The target is a bacterial tetratrico peptide repeat group 5 domain-containing protein: MRLAEEFPDDASIHYQCAWSFDILGEEAKAVPFYEKAIKFGLPPQDLEGALLGLGSTYRTLGEYKKSKSTFLKGIELFPDNKAIQTFYSMTLYNLNEHSKAMELLLKCLIDTTKDPELSSYKKAIEFYSDKLDEIWK

The starting design is a 64-residue minibinder: SEEEDRRQIFRIEVYIMILEDMLEAGATREEVIAEAEEFLKKFKERVGDPKAERVLREFIESLR

Structure prediction before any mutation:
Amino acid sequence: MRLAEEFPDDASIHYQCAWSFDILGEEAKAVPFYEKAIKFGLPPQDLEGALLGLGSTYRTLGEYKKSKSTFLKGIELFPDNKAIQTFYSMTLYNLNEHSKAMELLLKCLIDTTKDPELSSYKKAIEFYSDKLDEIWK
Amino acid sequence: SEEEDRRQIFRIEVYIMILEDMLEAGATREEVIAEAEEFLKKFKERVGDPKAERVLREFIESLR
Repeated sequence: MRLAEEFPDDASIHYQCAWSFDILGEEAKAVPFYEKAIKFGLPPQDLEGALLGLGSTYRTLGEYKKSKSTFLKGIELFPDNKAIQTFYSMTLYNLNEHSKAMELLLKCLIDTTKDPELSSYKKAIEFYSDKLDEIWK
Repeated sequence: SEEEDRRQIFRIEVYIMILEDMLEAGATREEVIAEAEEFLKKFKERVGDPKAERVLREFIESLR
């Protein structure tokens, strides 16, 4: 495909190419387009989606360290995006960082829930979120 | 919304340019139709935007 040759520096075109390959399940082909889109500079809304997409694409390919680095950049730039945090926790699982994955997911859960019963346990859930391996006397 | 529809239509237009590049590179119309049909199925499942879907369906029919 020569679309990238016709528009070599268009971040938006590269991002849409990446998304098209990603939706088709051709993740390896999506990666270089995501990387170029991010390098060329995307507006924040598109950058947020591109970082989520690339991080998830790396994870699907088994590139867990690259996935982690990509999601960490996304969290730094978009700290309120709970989708990025959720997918990051899946990568942490793949890296055998299970306690960190659980801690993050529990924090995402209490930060996003509208369930009144779950909300009543927010403080308890947060307290235990980084103490899951502890034994209490 | 009209803004969401325009965004999804833009995505489809970029994808159509990829399909046109396949034709220029020597792919048959049948091969391009098959590719486009698979993409449309996944787009409908994952996003679902009737106006954007119509744009792609019209392109597919233009190849038949």

The site is mostly helical. The target offers nonpolar surface at Leu3, Trp19, Ile23 and Leu24, a polar amide at Gln16, and charges at Arg2, Glu6, Glu26 and Asp46. The binder's first helix runs past target Gln16 and Leu3, while its second covers the target stretch from Trp19 to Leu24. Below, residues belong to the binder unless marked as the target's. All structures and binding effects described here are computed, and however reasonable they look, none has been measured.

The first step, Ile18Gly + Asp21Tyr, is predicted to bind more weakly than the starting design. Ile18 originally rests against target Met1, and Asp21 hydrogen-bonds to the backbone of target Arg2. Glycine removes a nonpolar side chain and tends to destabilize helices, while tyrosine is much bulkier than aspartate. Either could matter, but the variant has no reliable pose to inspect.

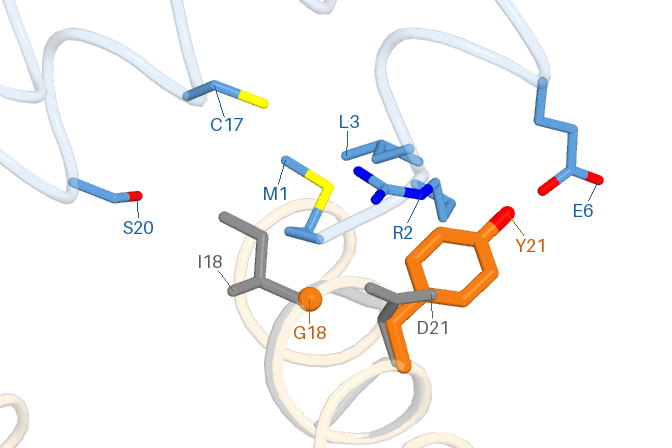
Ile18Gly + Asp21Tyr is overlaid on the earlier pose near target Met1, Arg2 and Leu3, with old side chains gray, new ones orange and target residues blue. These views use one predicted model apiece and draw its polar contacts as dashes; some don't hold up in repeat predictions, and the text doesn't count them.

With Phe10Met + Val14Asn, predicted affinity is about the same, so the starting design stays the running best. Phe10 touches target Ile13 and Gln16, whereas methionine finds no steady partner. Asn14 keeps valine's contact with target Gln16 but loses target Leu3. The binder also shifts, giving up the hydrogen bonds from Arg11 and Asp21 while Arg46 gains one to the backbone of target Asp22. Such gains may offset the losses.

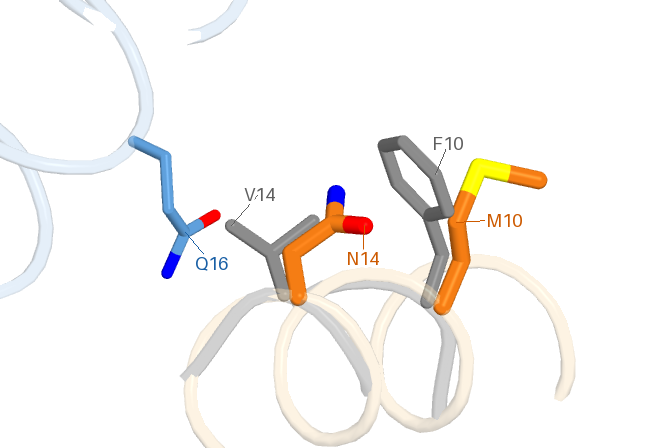
Phe10Met + Val14Asn appears beside target Gln16, with the old binder overlaid on the new pose.

Arg11Leu + Asp21Ile is expected to be a weaker binder. Arg11 normally hydrogen-bonds to target Gln16 and lies against target Trp19. The variant cannot be placed with confidence, but neither new side chain can form a hydrogen bond, which plausibly explains the loss.

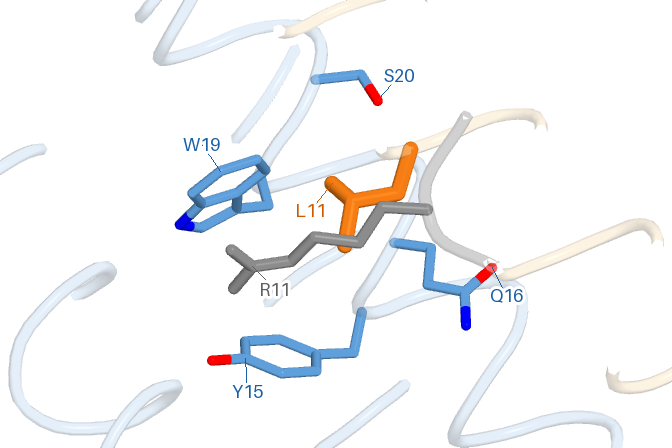
Arg11Leu is shown with target Tyr15, Gln16, Trp19 and Ser20.

The next step, Phe10Ala + Lys42Trp, is predicted to be harmful. Alanine lacks the ring that meets target Ile13 and Gln16, and tryptophan puts a rigid ring where flexible lysine lies along target Ile23. With two mutations and no dependable pose, lost packing cannot be told apart from crowding.

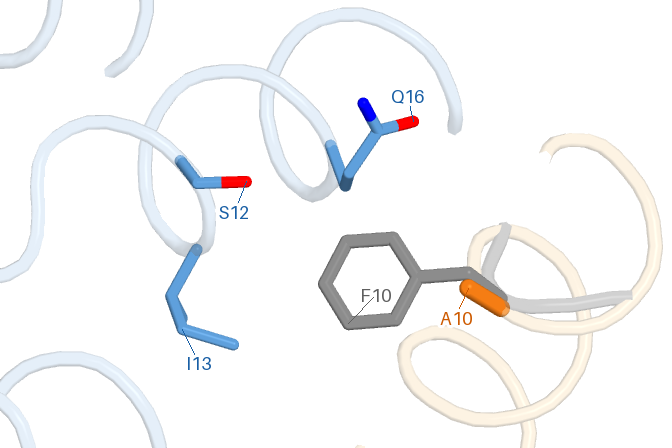
Phe10Ala is overlaid on the earlier pose near target Ser12, Ile13 and Gln16.

For Asp21Leu alone, predicted affinity is lower. This isolates a position so far changed only in pairs. Although the new pose is uncertain, leucine cannot accept a hydrogen bond from the backbone of target Arg2, suggesting that a short polar side chain suits this spot.

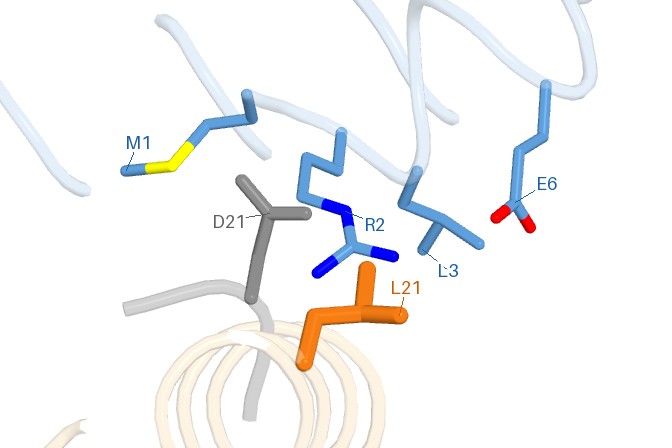
Asp21Leu is shown with target Met1, Arg2, Leu3 and Glu6.

Arg11Lys is predicted to bind more weakly, and its placement is unresolved. Lysine keeps the positive charge, so charge alone seems insufficient. Arginine's longer reach and flat guanidinium group may be what let it bond to target Gln16 while lying against target Trp19.

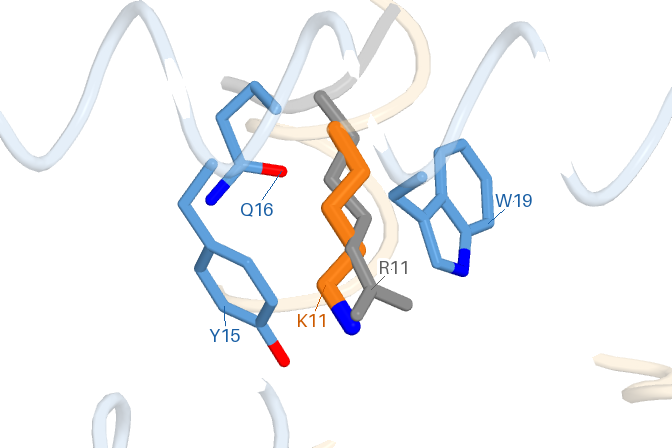
Arg11Lys appears beside target Tyr15, Gln16 and Trp19.

Arg11Ala + Met17Gln is also predicted to be harmful. Alanine cannot reach as far as Arg11 does, and glutamine is more polar than the methionine that touches target Leu3. No trustworthy pose emerges. The result fits the other Arg11 replacements, though position 17 may contribute.

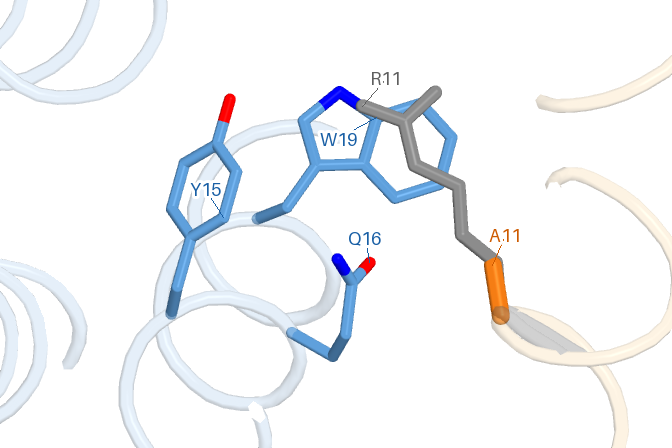
Arg11Ala is overlaid on the earlier pose near target Tyr15, Gln16 and Trp19.

Lys42Arg is predicted to be harmless, but brings no gain and is not kept. Both side chains have a long nonpolar stem, so arginine might lie along target Ile23 as lysine does. The modelled pose is too uncertain to confirm this.

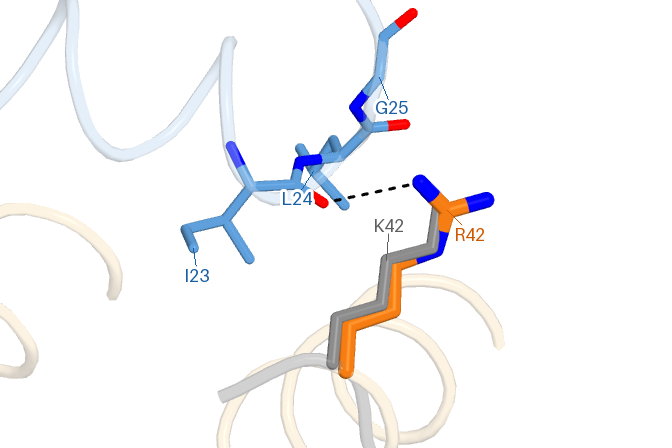
Lys42Arg is shown with target Ile23, Leu24 and Gly25.

Glu35Arg is predicted to bind far more tightly and becomes the running best. On the second helix, Glu35 holds a negative charge close to target Glu26. Arginine turns that likely repulsion into a salt bridge, which apparently outweighs its own proximity to the positive target Lys29. Elsewhere, Tyr15 gains contact with target Ser20 and Leu24, and Glu38 also meets target Leu24. Like charges facing each other across an interface are worth checking in any design.

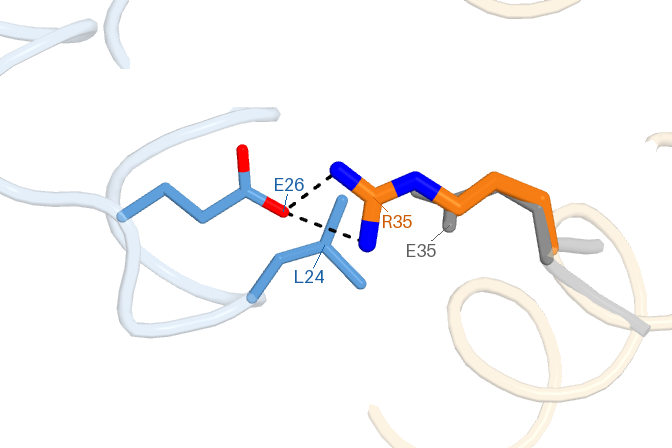
Glu35Arg appears beside target Leu24 and Glu26.

Adding Glu24Arg leaves predicted affinity essentially unchanged, and the mutation is dropped. Glu24 forms a salt bridge with target Arg2, whereas arginine puts two positive charges together. These contacts suggest a penalty and do not explain the neutral result.

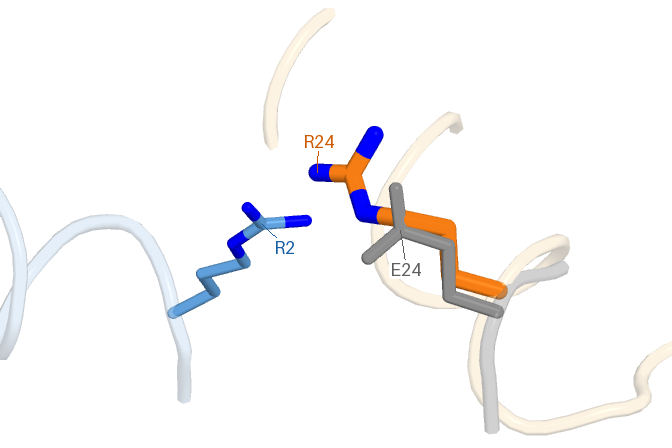
Glu24Arg is shown with target Arg2.

Met17Arg + Leu19Ala is expected to be a stronger binder, and both mutations are carried forward. Arg17 preserves methionine's packing against target Leu3 and adds a salt bridge to target Glu6. Arg35 also gains contact with target Leu24, while Tyr15 loses target Ser20. Position 19 has no steady target partner before or after, so the salt bridge is an appealing explanation, but this step does not separate the two mutations.

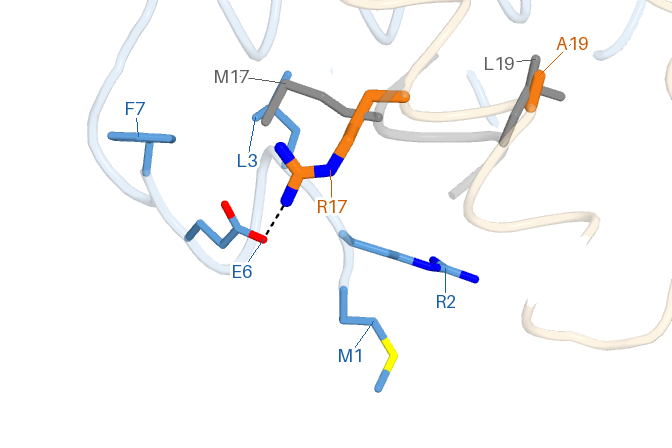
Met17Arg + Leu19Ala is shown with target Arg2, Leu3, Glu6 and Phe7.

With Phe10Arg + Lys42Gln, predicted affinity is much lower. In the running best, Phe10 touches target Ser12 and Gln16, and Lys42 touches target Ile23. Swapping a ring for a charge, or shortening the stem at position 42, could cost packing, but there is no reliable pose to show which.

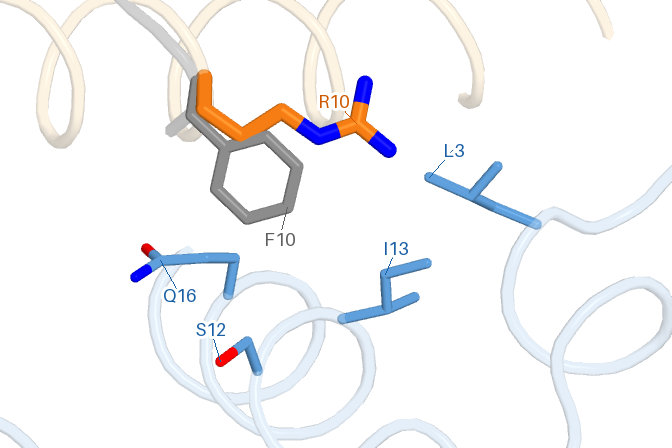
Phe10Arg is overlaid on the earlier pose near target Leu3, Ser12, Ile13 and Gln16.

Arg46Gly is predicted to bind far more weakly. Arginine's contact with target Ile23 disappears, Val47 leaves target Trp19, and Phe10 leaves target Ser12. Glycine may both remove packing and loosen this part of the second helix, spreading the effect beyond one position.

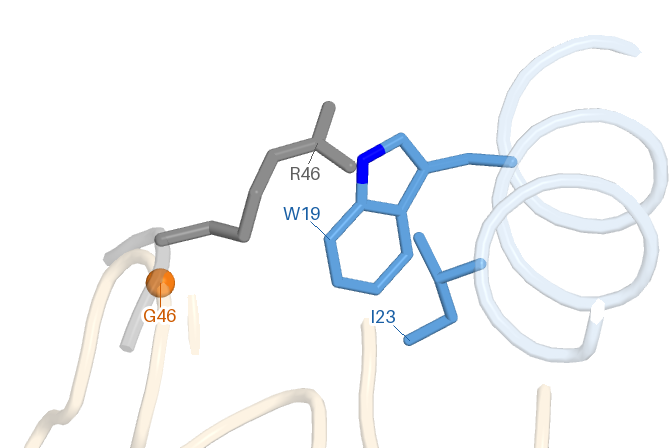
Arg46Gly appears beside target Trp19 and Ile23.

Arg7Tyr + Phe39Tyr is predicted to be helpful and joins the running best. Arg7's salt bridge to target Asp46 gives way to a tyrosine that packs against that residue and hydrogen-bonds to both it and target Gln16. Tyr39 retains phenylalanine's contacts with target Trp19, Ser20, Ile23 and Leu24, while Phe10 loses target Ser12. The new hydrogen bonds may account for the gain, although neither mutation is tested alone.

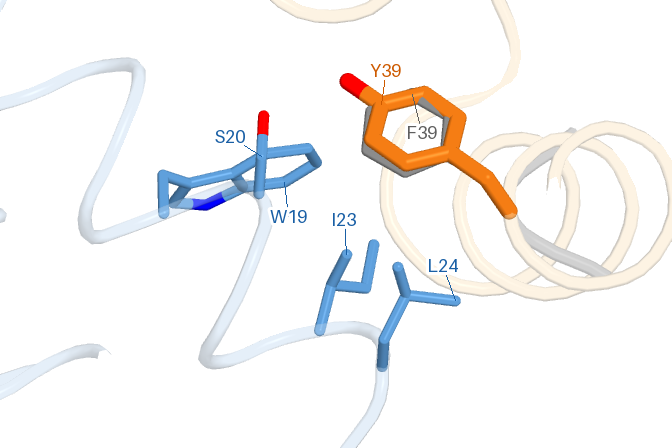
Phe39Tyr is shown with target Trp19, Ser20, Ile23 and Leu24.

Val14Asp + Arg17Lys is expected to be a much weaker binder. Val14 sits against target Leu3, Gln16 and Cys17, where burying a charged aspartate would probably be costly. Lysine might also reach target Glu6 less well than arginine. Both ideas are inferences, as the variant has no well-defined pose.

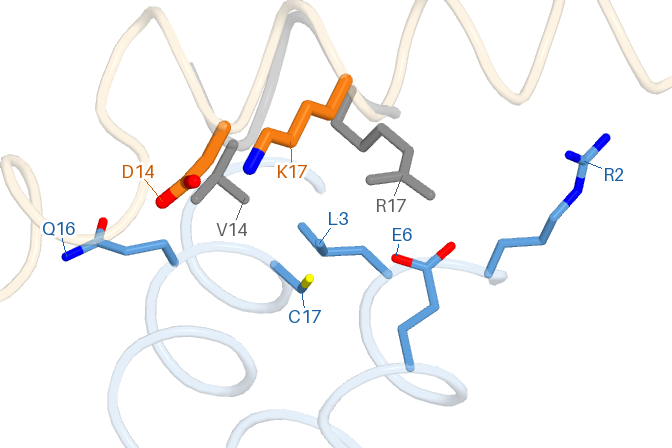
Val14Asp + Arg17Lys is overlaid on the earlier pose near target Leu3, Glu6, Gln16 and Cys17.

For Arg11Phe + Asp21Leu, predicted affinity is far lower. The variant cannot be placed reliably, and its new side chains cannot supply the hydrogen bonds to target Gln16 and the target Arg2 backbone. Improvements elsewhere do not appear to have made this polar pair dispensable.

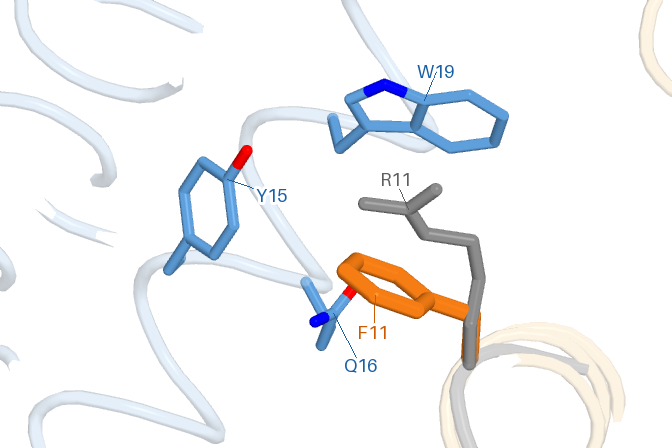
Arg11Phe is overlaid on the earlier pose near target Tyr15, Gln16 and Trp19.

The best design overall carries Arg7Tyr + Met17Arg + Leu19Ala + Glu35Arg + Phe39Tyr. It has a confidently modelled interface and is predicted to bind far more tightly than the starting design.

Its sequence is: SEEEDRYQIFRIEVYIRIAEDMLEAGATREEVIARAEEYLKKFKERVGDPKAERVLREFIESLR

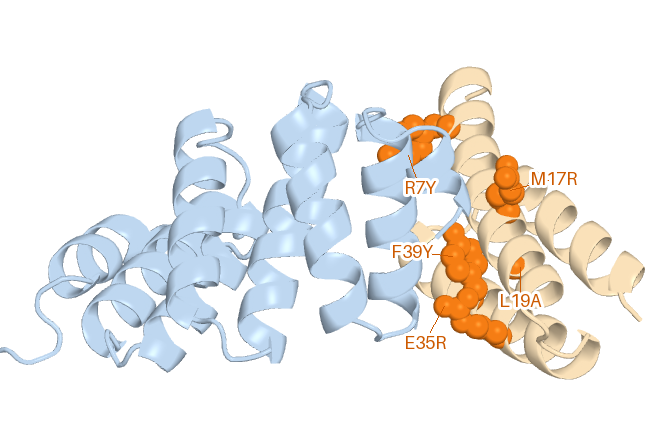
The whole final complex shows the target in pale blue and the binder in pale orange, with side chains that differ from the start as orange spheres.

Against this target, the predictions favor a binder that combines nonpolar packing with positive charges facing target Glu26 and Glu6. Arginine at position 35 has the clearest support, and arginine at 17 is favored as part of a pair. On the first helix, they favor keeping Arg11 against target Gln16 and Trp19 and Asp21 at the target Arg2 backbone, alongside a hydrogen-bonding tyrosine at 7, a sizeable nonpolar residue at 10 and a compact, uncharged one at 14. On the second helix, they favor an aromatic ring at 39 over target Trp19, Ile23 and Leu24, with long side chains at 42 and 46 along target Ile23.

The predictions argue against an acid at 35, glycine at 46, a hydrophobic residue at 21 and replacing Arg11, even with lysine. Charge at 10 or 14 also looks unfavorable, though that evidence comes only from paired mutations.